The target is a trafficking protein particle complex subunit from Mesangiospermae.

Target sequence: MIVCVAVVGNQNNPVYLQSFTEADDALKLHHIVHCSLDVIDERVNNPKRSGPTLNETFLGLLYPTENYKVYGYLTNTKVKFIMVTTDLDVKDADVRNFFRRFHAAYVDAVSNPFHVPGKKITSKSFAERVSVIVKSFGSTAA

Starting binder sequence: NSRRRMRKWQRDMIPYLREEVAINMERIAEIEERGEGEEEKERLKREVREYTRLIFMYIKLLNQ

A model of the two together, with the target as the first chain:
Amino acid sequence: MIVCVAVVGNQNNPVYLQSFTEADDALKLHHIVHCSLDVIDERVNNPKRSGPTLNETFLGLLYPTENYKVYGYLTNTKVKFIMVTTDLDVKDADVRNFFRRFHAAYVDAVSNPFHVPGKKITSKSFAERVSVIVKSFGSTAA
Amino acid sequence: NSRRRMRKWQRDMIPYLREEVAINMERIAEIEERGEGEEEKERLKREVREYTRLIFMYIKLLNQ
């Protein structure tokens, strides 16, 4: 279902990357995440296409690939969240719910006074919480 | 310039992955002291091998 999630800082630096696939696929997924940054930057720099949909910035589908859909979310502090899924029939509502939960986990992790702003998230509780969110994706059936 | 942004990403990924390796190695040592958690230890070892391979690949890409 979800094969990769990422948090990318406002300097386009990696803050958190987690893949849920085999090692050979991980480099491909890292490349997909990097390419997504270009798409996000393009949308931010071309506001005539944005419409009045989001100040906060569920960007929706960034681009499809043959085997994946790539979704984006931009915080008002310009931190980027990226989610990559093999579910080609995924609903926008489910992706919005994922980003809402992911954003809440992110906020809790960076609110720790020992966390250095803009730096890598190393919290075990964040990683565990993200794993729960990813595993529950798409299980709210009916 | 997408080539410049790609090289920056590759440079930033190396220290990111080195820190992941260090964290996993610390967790493996803790598990070995307890003598419990073999499944988690094996998962952490697989991650270390994966991250190490990715570090080598990023270094090679930056040298091209």
């Amino acid at each position: 279902m979800i094969v990769c999630v990422a948090v990318v800082g406002n300097q386009n630096n990696p803050v958190y990357l987690q893949s849920f696939t085999e090692a050979d696929d991980a480099l491909k997924l890292h490349h997909i995440v990097h390419c997504s940054l270009d798409v996000i930057d393009e949308r931010v720099n071309n506001p005539k296409r944005s419409g009045p949909t989001l100040n906060e910035t569920f960007l929706g589908l960034l681009y499809p690939t043959e085997n994946y859909k790539v979704y984006g979310y931009l915080t008002n502090t310009k931190v980027k969240f990226i989610m990559v899924t093999t579910d080609l029939d995924v609903k926008d509502a489910d992706v919005r719910n994922f980003f809402r939960r992911f954003h809440a986990a992110y906020v809790d992790a960076v609110s720790n006074p020992f966390h250095v702003p803009g730096k890598k998230i190393t919290s075990k509780s964040f990683a565990e919480r993200v794993s729960v969110i990813v595993k529950s994706f798409g299980s709210t059936a009916a | 310039n997408s080539r410049r942004r790609m090289r920056k990403w590759q440079r930033d990924m190396i220290p990111y992955l080195r820190e992941e390796v260090a964290i996993n190695m610390e967790r493996i040592a803790e598990i070995e002291e307890r003598g419990e958690g073999e499944e988690e230890k094996e998962r952490l070892k697989r991650e270390v091998r994966e991250y190490t391979r990715l570090i080598f690949m990023y270094i090679k890409l930056l040298n091209q």

All structures and binding outcomes here are predicted by computation, and none comes from an assay.

## Mutant 1: E20Q

E20, in the binder's first helix, lies against the target's loop residue K120 and forms a salt bridge with it. Changing it to glutamine is predicted to be neutral, so the starting design remains the baseline. Q20 still rests on K120 and now hydrogen-bonds to it, while the binder's second helix gains contacts with target A23. A neutral polar partner seems to serve this lysine about as well as a charged one.

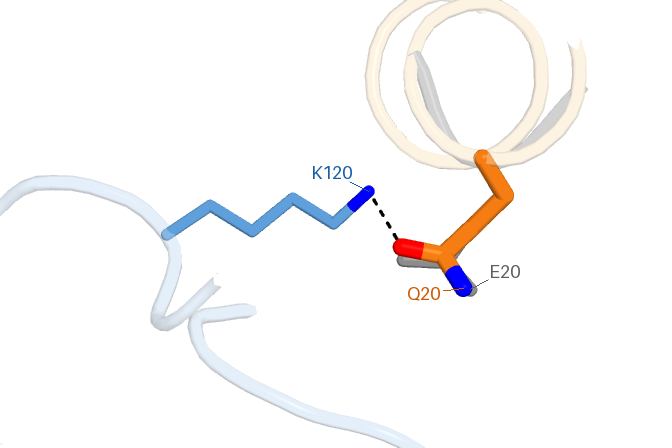
E20Q beside target K120, with the old side chain in gray, the new one in orange and target residues in blue. Only one of the repeated predictions is pictured each time, with dashes for its possible hydrogen bonds; only those that persist from model to model count as bonds in the text.

## Mutant 2: I23N

Binder I23, further along the first helix, sits against T122 in the same target loop. With asparagine here, predicted affinity falls, and the change is dropped. N23 leaves T122 and only grazes K120. Elsewhere, binder Y58 loses its packing against target L27, although binder S2 and R5 gain contacts with target D38 and D41, respectively. The likely cost is the loss of a nonpolar surface against the threonine.

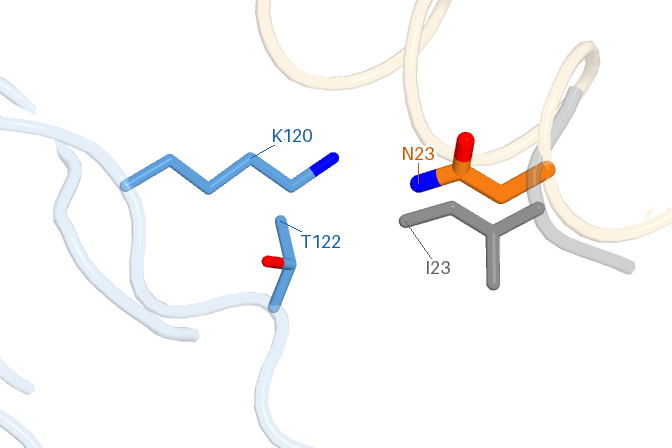
I23N with target K120 and T122.

## Mutant 3: R4E

R4, near the binder's N-terminus, makes no lasting contact with the target. The glutamate mutant outperforms the baseline in silico and takes its place. E4 has no steady partner either, so contacts do not explain the gain. One possibility is that a negative charge suits the start of a helix and eases repulsion among the binder's neighboring arginines.

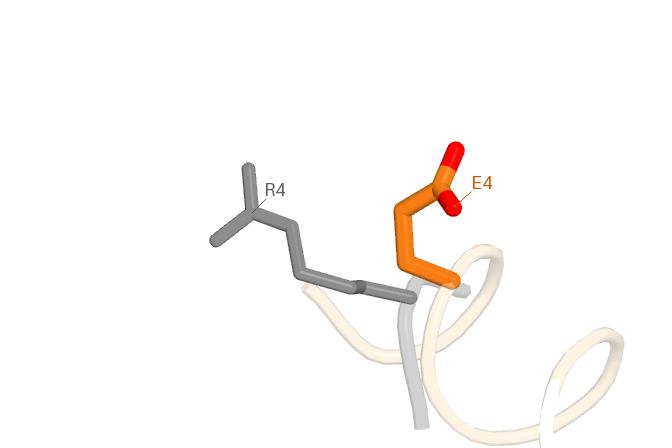
R4E, with no target residue near enough to be drawn.

## Mutant 4: I23E

This change puts glutamate in place of binder I23, the residue that leans on target T122. It is predicted to be deleterious and is not kept. E23 forms a salt bridge with target K120, and binder S2 and R5 again pick up target D38 and D41. However, the T122 contact disappears, and binder Y58 loses both its packing on target L27 and its hydrogen bond to H30. Taken with I23N, this suggests that polar contacts do not replace nonpolar packing at this position.

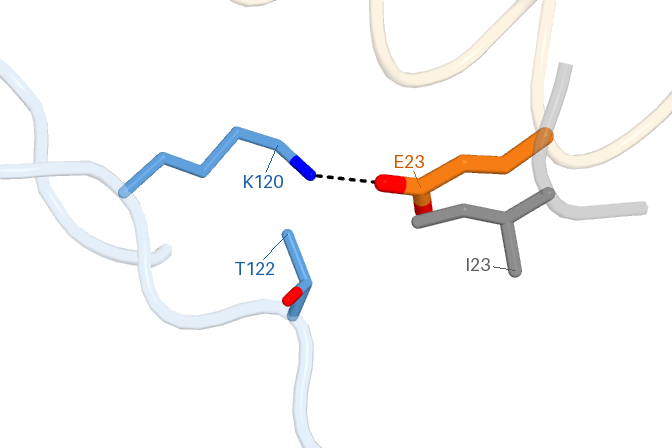
I23E with target K120 and T122.

## Mutant 5: L44Y

L44, in the binder's second helix, has no consistent contact with the target. Predicted affinity increases when it becomes tyrosine, and the new baseline carries both R4E and L44Y. Y44 only brushes target K124, while binder M57 gains packing against target A23 and D24. So light a touch hardly accounts for the result, and the larger ring may instead act by adjusting how the second helix sits.

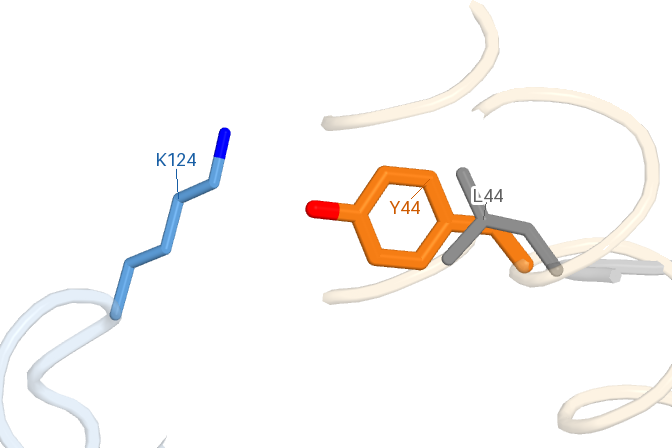
L44Y near target K124.

## Mutant 6: R5K

Binder R5, early in the first helix, forms a salt bridge with D38 on a target helix. Lysine is predicted to be tolerated but brings no gain, and the baseline keeps arginine. K5 makes the same salt bridge, which suggests that the positive charge matters more than the shape of the group carrying it.

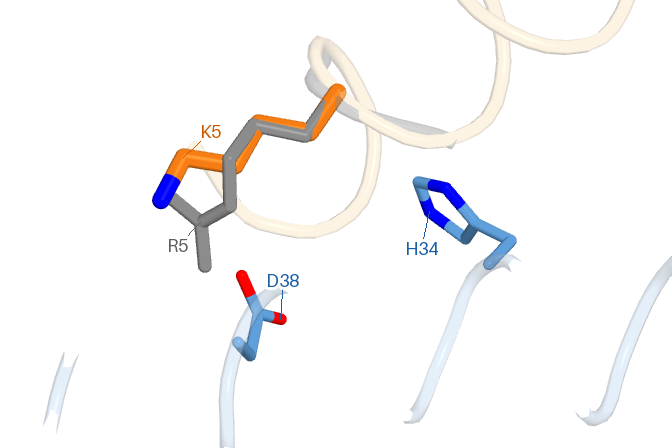
R5K with target H34 and D38.

## Mutant 7: M13H

M13, in the binder's first helix, nestles among the target's loop residue P14, strand residue L17 and helix residue H30. On changing it to histidine, predicted affinity decreases sharply, and the mutant is discarded. The complex cannot be modelled with confidence, so no new contacts can be described. A rigid, polar ring probably fits poorly in a largely nonpolar hollow to which flexible methionine can adapt.

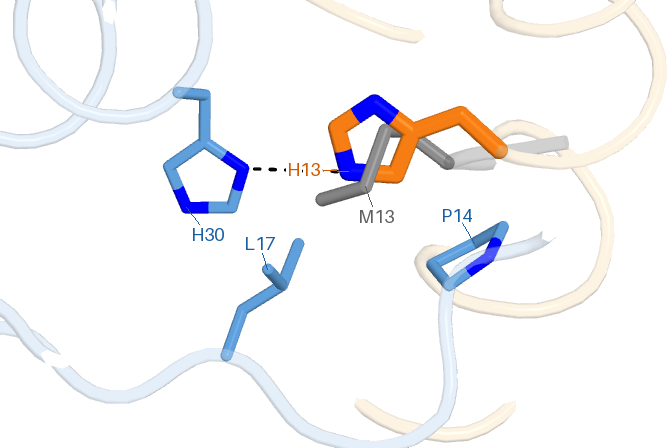
M13H with target P14, L17 and H30.

## Mutant 8: M6R

Binder M6 lies against H31 and H34 on the target helix. Arginine here is predicted to be highly damaging, so methionine stays. R6 keeps only the H34 contact, and the losses spread: binder M13 parts from target L17, and binder E50 and L54 both part from target A23. A long, charged side chain against these histidines may shift the whole binder out of position.

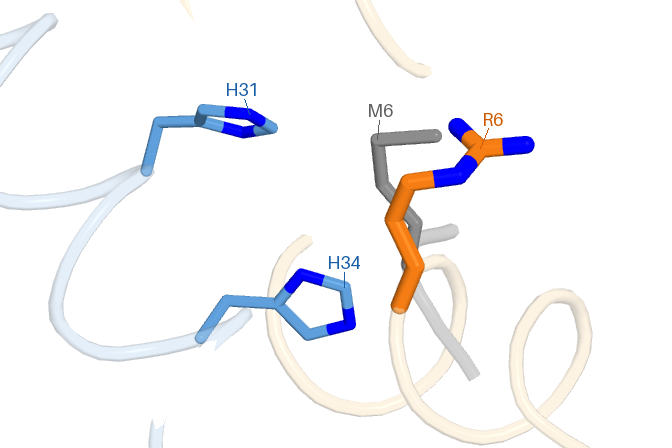
M6R with target H31 and H34.

## Mutant 9: E50K

E50, in the binder's second helix, hydrogen-bonds to the backbone of target A23 but sits close to the similarly charged target E22. Reversing its charge with lysine is predicted to be advantageous, and E50K joins R4E and L44Y in the baseline. K50 hydrogen-bonds to the backbone of target S19 and T21 and to the S19 side chain, and it rests against A23. The gain plausibly comes from removing the repulsion and offering an amino group to the oxygens where the target's strand turns into a loop.

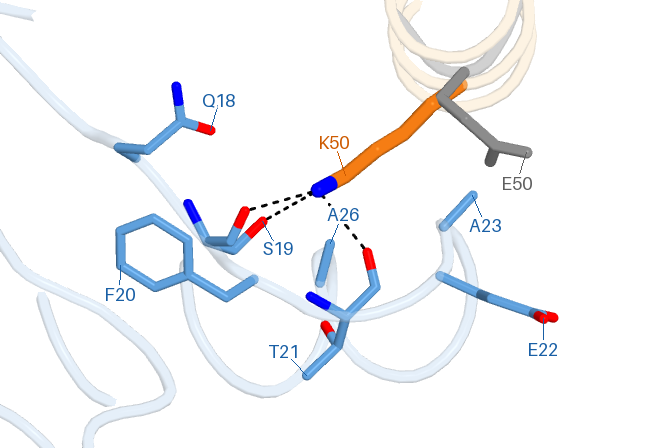
E50K with target residues Q18 through A23 and A26.

## Mutant 10: L54F

Binder L54, a turn further along the second helix, fits against A23, A26, L27 and H30 on the target helix. The phenylalanine mutant underperforms by a wide margin in silico and is set aside. F54 retains the other neighbors but loses L27. Binder K50 also loses its hydrogen bonds to target S19, and binder M13 loses target L17. The ring is probably too bulky for this snug site and pushes the surrounding contacts apart.

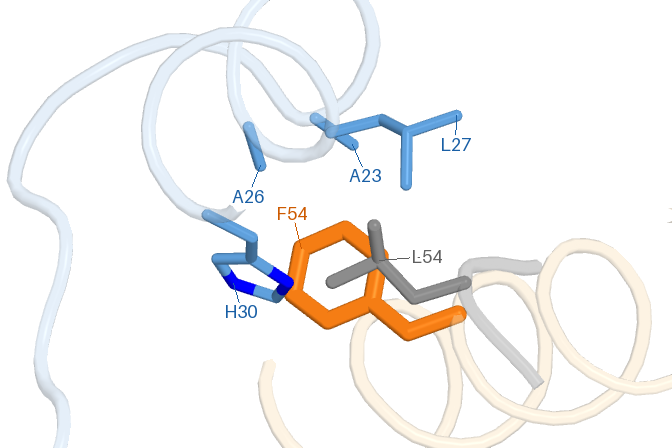
L54F with target A23, A26, L27 and H30.

## Mutant 11: W9H

W9, in the binder's first helix, spans target P14, L17, V33, H34 and L37. Predicted affinity is essentially unchanged with histidine, and the baseline stands. H9 packs only against H34, while binder R27 gains a hydrogen bond to the backbone of target T122. The contacts do not readily explain why losing so much packing costs so little, but tryptophan may contribute less than its footprint suggests.

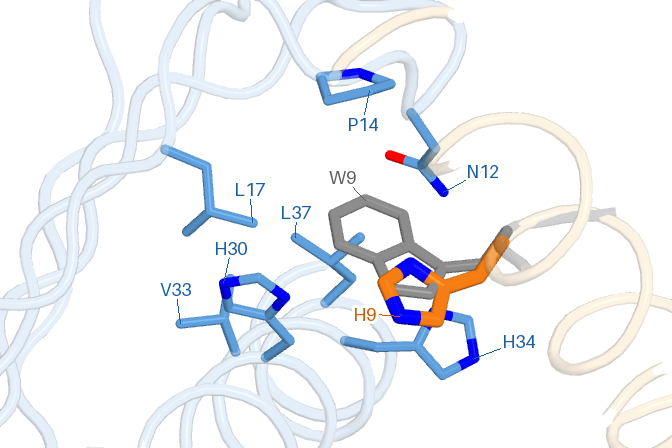
W9H with target residues including P14, L17, V33, H34 and L37.

## Mutant 12: M57E

M57, in the binder's second helix, covers target A23, D24 and L27. A change to glutamate is predicted to be neutral and is not carried forward. E57 holds on to L27 alone, and the bond from binder R27 to the target T122 backbone appears here too. This position probably lies at the rim of the interface, where the side chain's carbons can touch leucine while its charge stays in water.

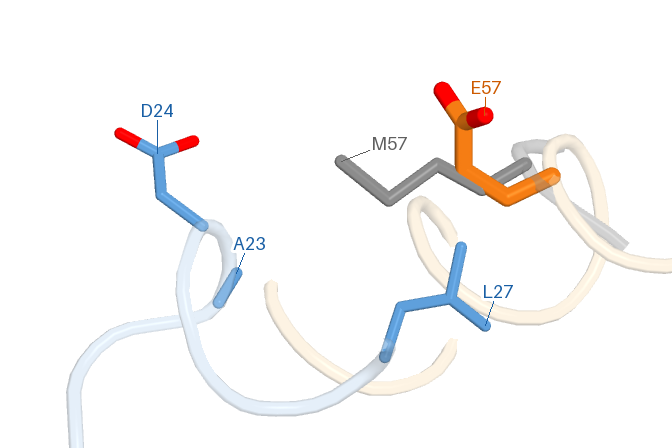
M57E with target A23, D24 and L27.

## Mutant 13: W9Q

Glutamine now replaces binder W9, whose ring reaches from target P14 and L17 across to V33, H34 and L37. Predicted affinity holds steady, and the baseline keeps tryptophan. Q9 lies against H34 and L37, while binder M6 gains contact with target C35 and binder M13 with H34. The methionines may take up some of the slack. Together with W9H, this suggests that a large aromatic side chain is optional here.

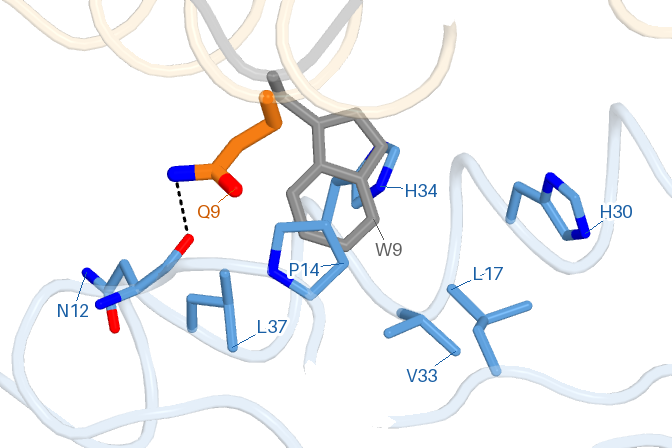
W9Q with target residues including P14, L17, V33, H34 and L37.

## Mutant 14: E47D

Binder E47, in the second helix, makes only glancing contact with Q18 on the target's strand. Shortening it to aspartate leaves predicted affinity about the same, so the baseline is unchanged. D47 has no steady target contact, and the original touch probably contributes little.

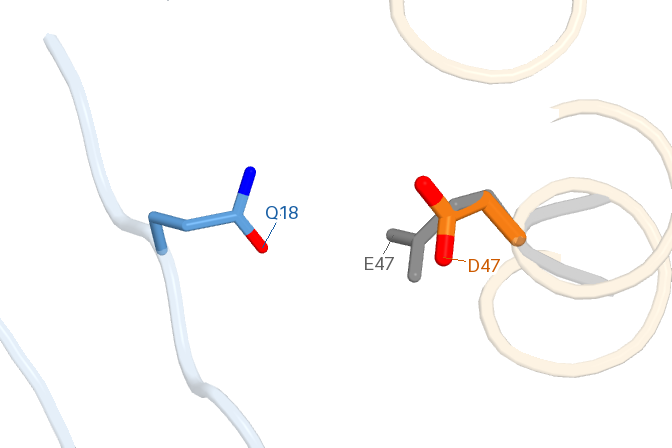
E47D near target Q18.

## Mutant 15: R53S

R53, in the binder's second helix, rests on target A23 and forms a salt bridge with D24. The serine mutant performs on a par with the baseline in silico and is not adopted. S53 just skims A23, and the salt bridge is gone. That ion pair may be exposed enough that water competes for both charges, leaving little net benefit.

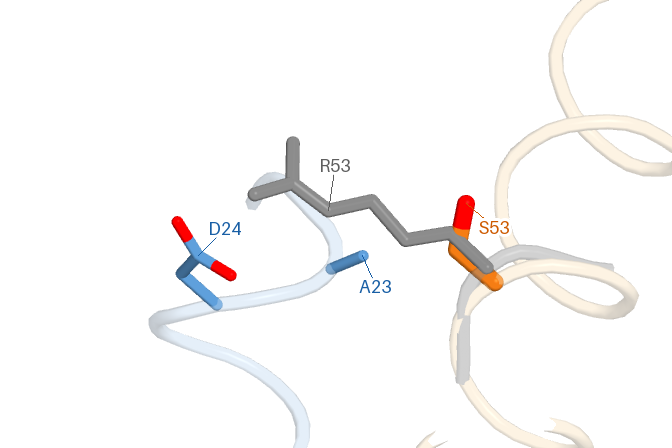
R53S with target A23 and D24.

## Mutant 16: Y58I

Y58, late in the binder's second helix, packs against target L27 and H30 and hydrogen-bonds to H30. Predicted affinity decreases with isoleucine, and tyrosine is retained. I58 scarcely reaches L27 and loses H30 altogether. The site seems to need more than hydrophobicity, although this mutant cannot separate the ring's reach from the hydroxyl's bond.

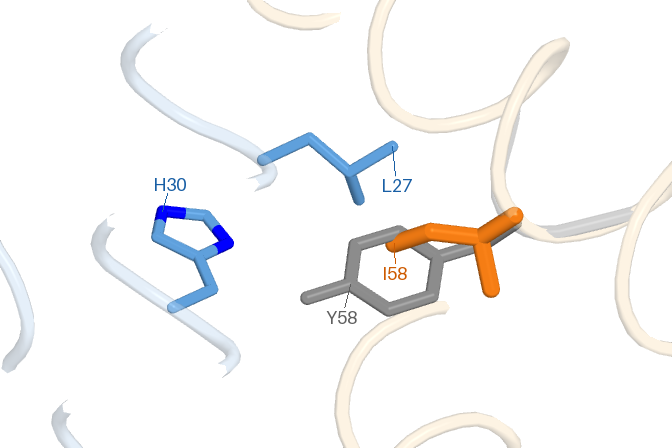
Y58I with target L27 and H30.

## Mutant 17: I23M

Binder I23, which packs against target T122, becomes methionine. The change is predicted to be tolerated, with no advantage, and the baseline keeps isoleucine. M23 preserves the T122 contact that asparagine and glutamate both lose. The three substitutions point to a preference for a nonpolar side chain, with some freedom in shape.

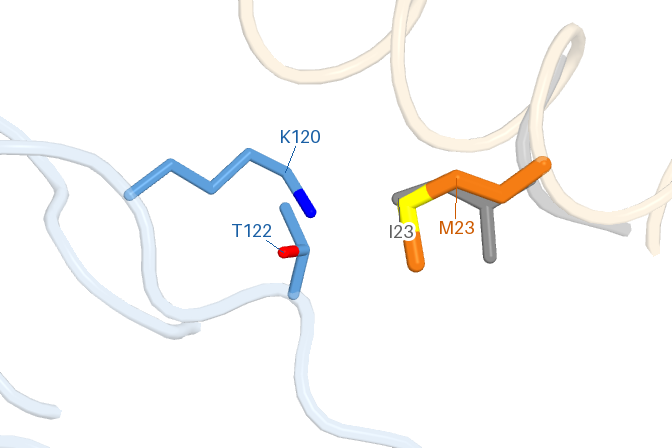
I23M with target K120 and T122.

## Mutant 18: R5K

Lysine again replaces binder R5, the salt-bridge partner of target D38, now in a baseline that includes E50K. Once more predicted affinity stays level, and the change is left out. K5 keeps the salt bridge, and binder R27 gains a hydrogen bond to the target T122 backbone. The two basic residues appear interchangeable in both backgrounds.

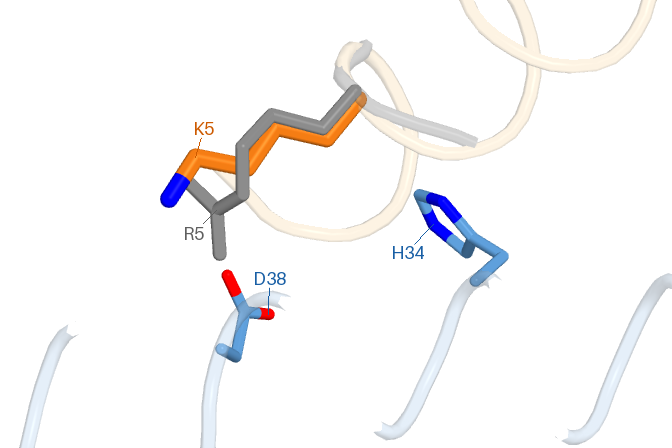
R5K with target H34 and D38.

## Mutant 19: Y16N

The binder's Y16, in the first helix, packs against the target's P14, Y16, L17 and K120 and hydrogen-bonds to the L17 backbone. Asparagine is predicted to be deleterious, and the baseline is kept. N16 still touches K120 and bonds to the P14 backbone instead, but it no longer contacts target Y16 or L17. It is probably too short to bridge the target's strand and loop as tyrosine does.

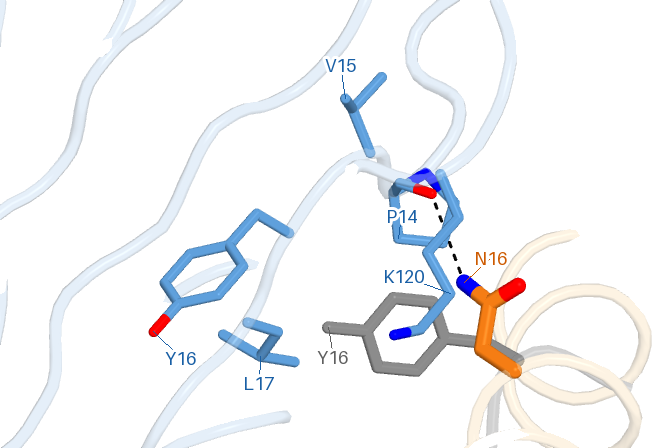
Y16N with target P14, V15, Y16, L17 and K120.

## Final design

The best design carries R4E, L44Y and E50K. Its predicted affinity is far higher than that of the starting design, and its interface is modelled with confidence.

Final binder sequence: NSRERMRKWQRDMIPYLREEVAINMERIAEIEERGEGEEEKERYKREVRKYTRLIFMYIKLLNQ

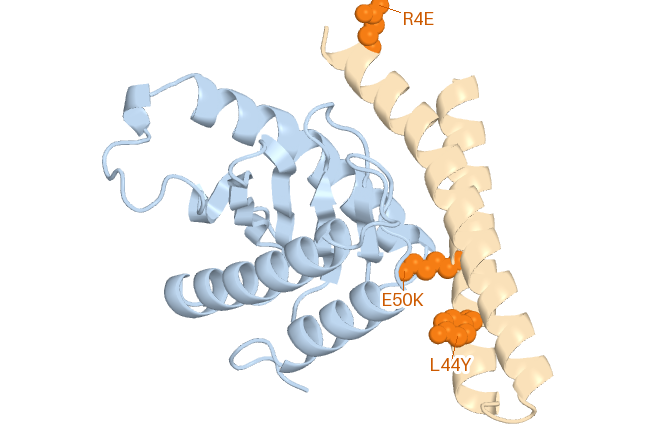
The final complex, with the target in pale blue, the binder in pale orange and the side chains that differ from the start as orange spheres.

## What the target wants

The predictions favor well-fitted nonpolar side chains from both binder helices: methionine at 6 against target H34, methionine at 13 among P14, L17 and H30, and leucine at 54 against A23, A26, L27 and H30. Arginine at 6, histidine at 13 and phenylalanine at 54 carry the largest predicted penalties and are best avoided.

Tyrosines that both pack and hydrogen-bond are favored at binder 16, reaching the target L17 backbone, and at 58, reaching H30. The shorter replacements tried at these positions lower predicted affinity. Binder 23 does best with isoleucine or methionine against target T122, rather than asparagine or glutamate.

At binder 50, the predictions favor lysine, which bonds to target S19 and T21, over an acid beside target E22. Glutamate at binder 4 and tyrosine at 44 also help in the models, apparently indirectly. Either arginine or lysine at binder 5 can pair with target D38. Binder positions 9, 20, 47, 53 and 57 accept the substitutions tried, so a broad footprint or a salt bridge does not by itself make a residue essential to predicted binding.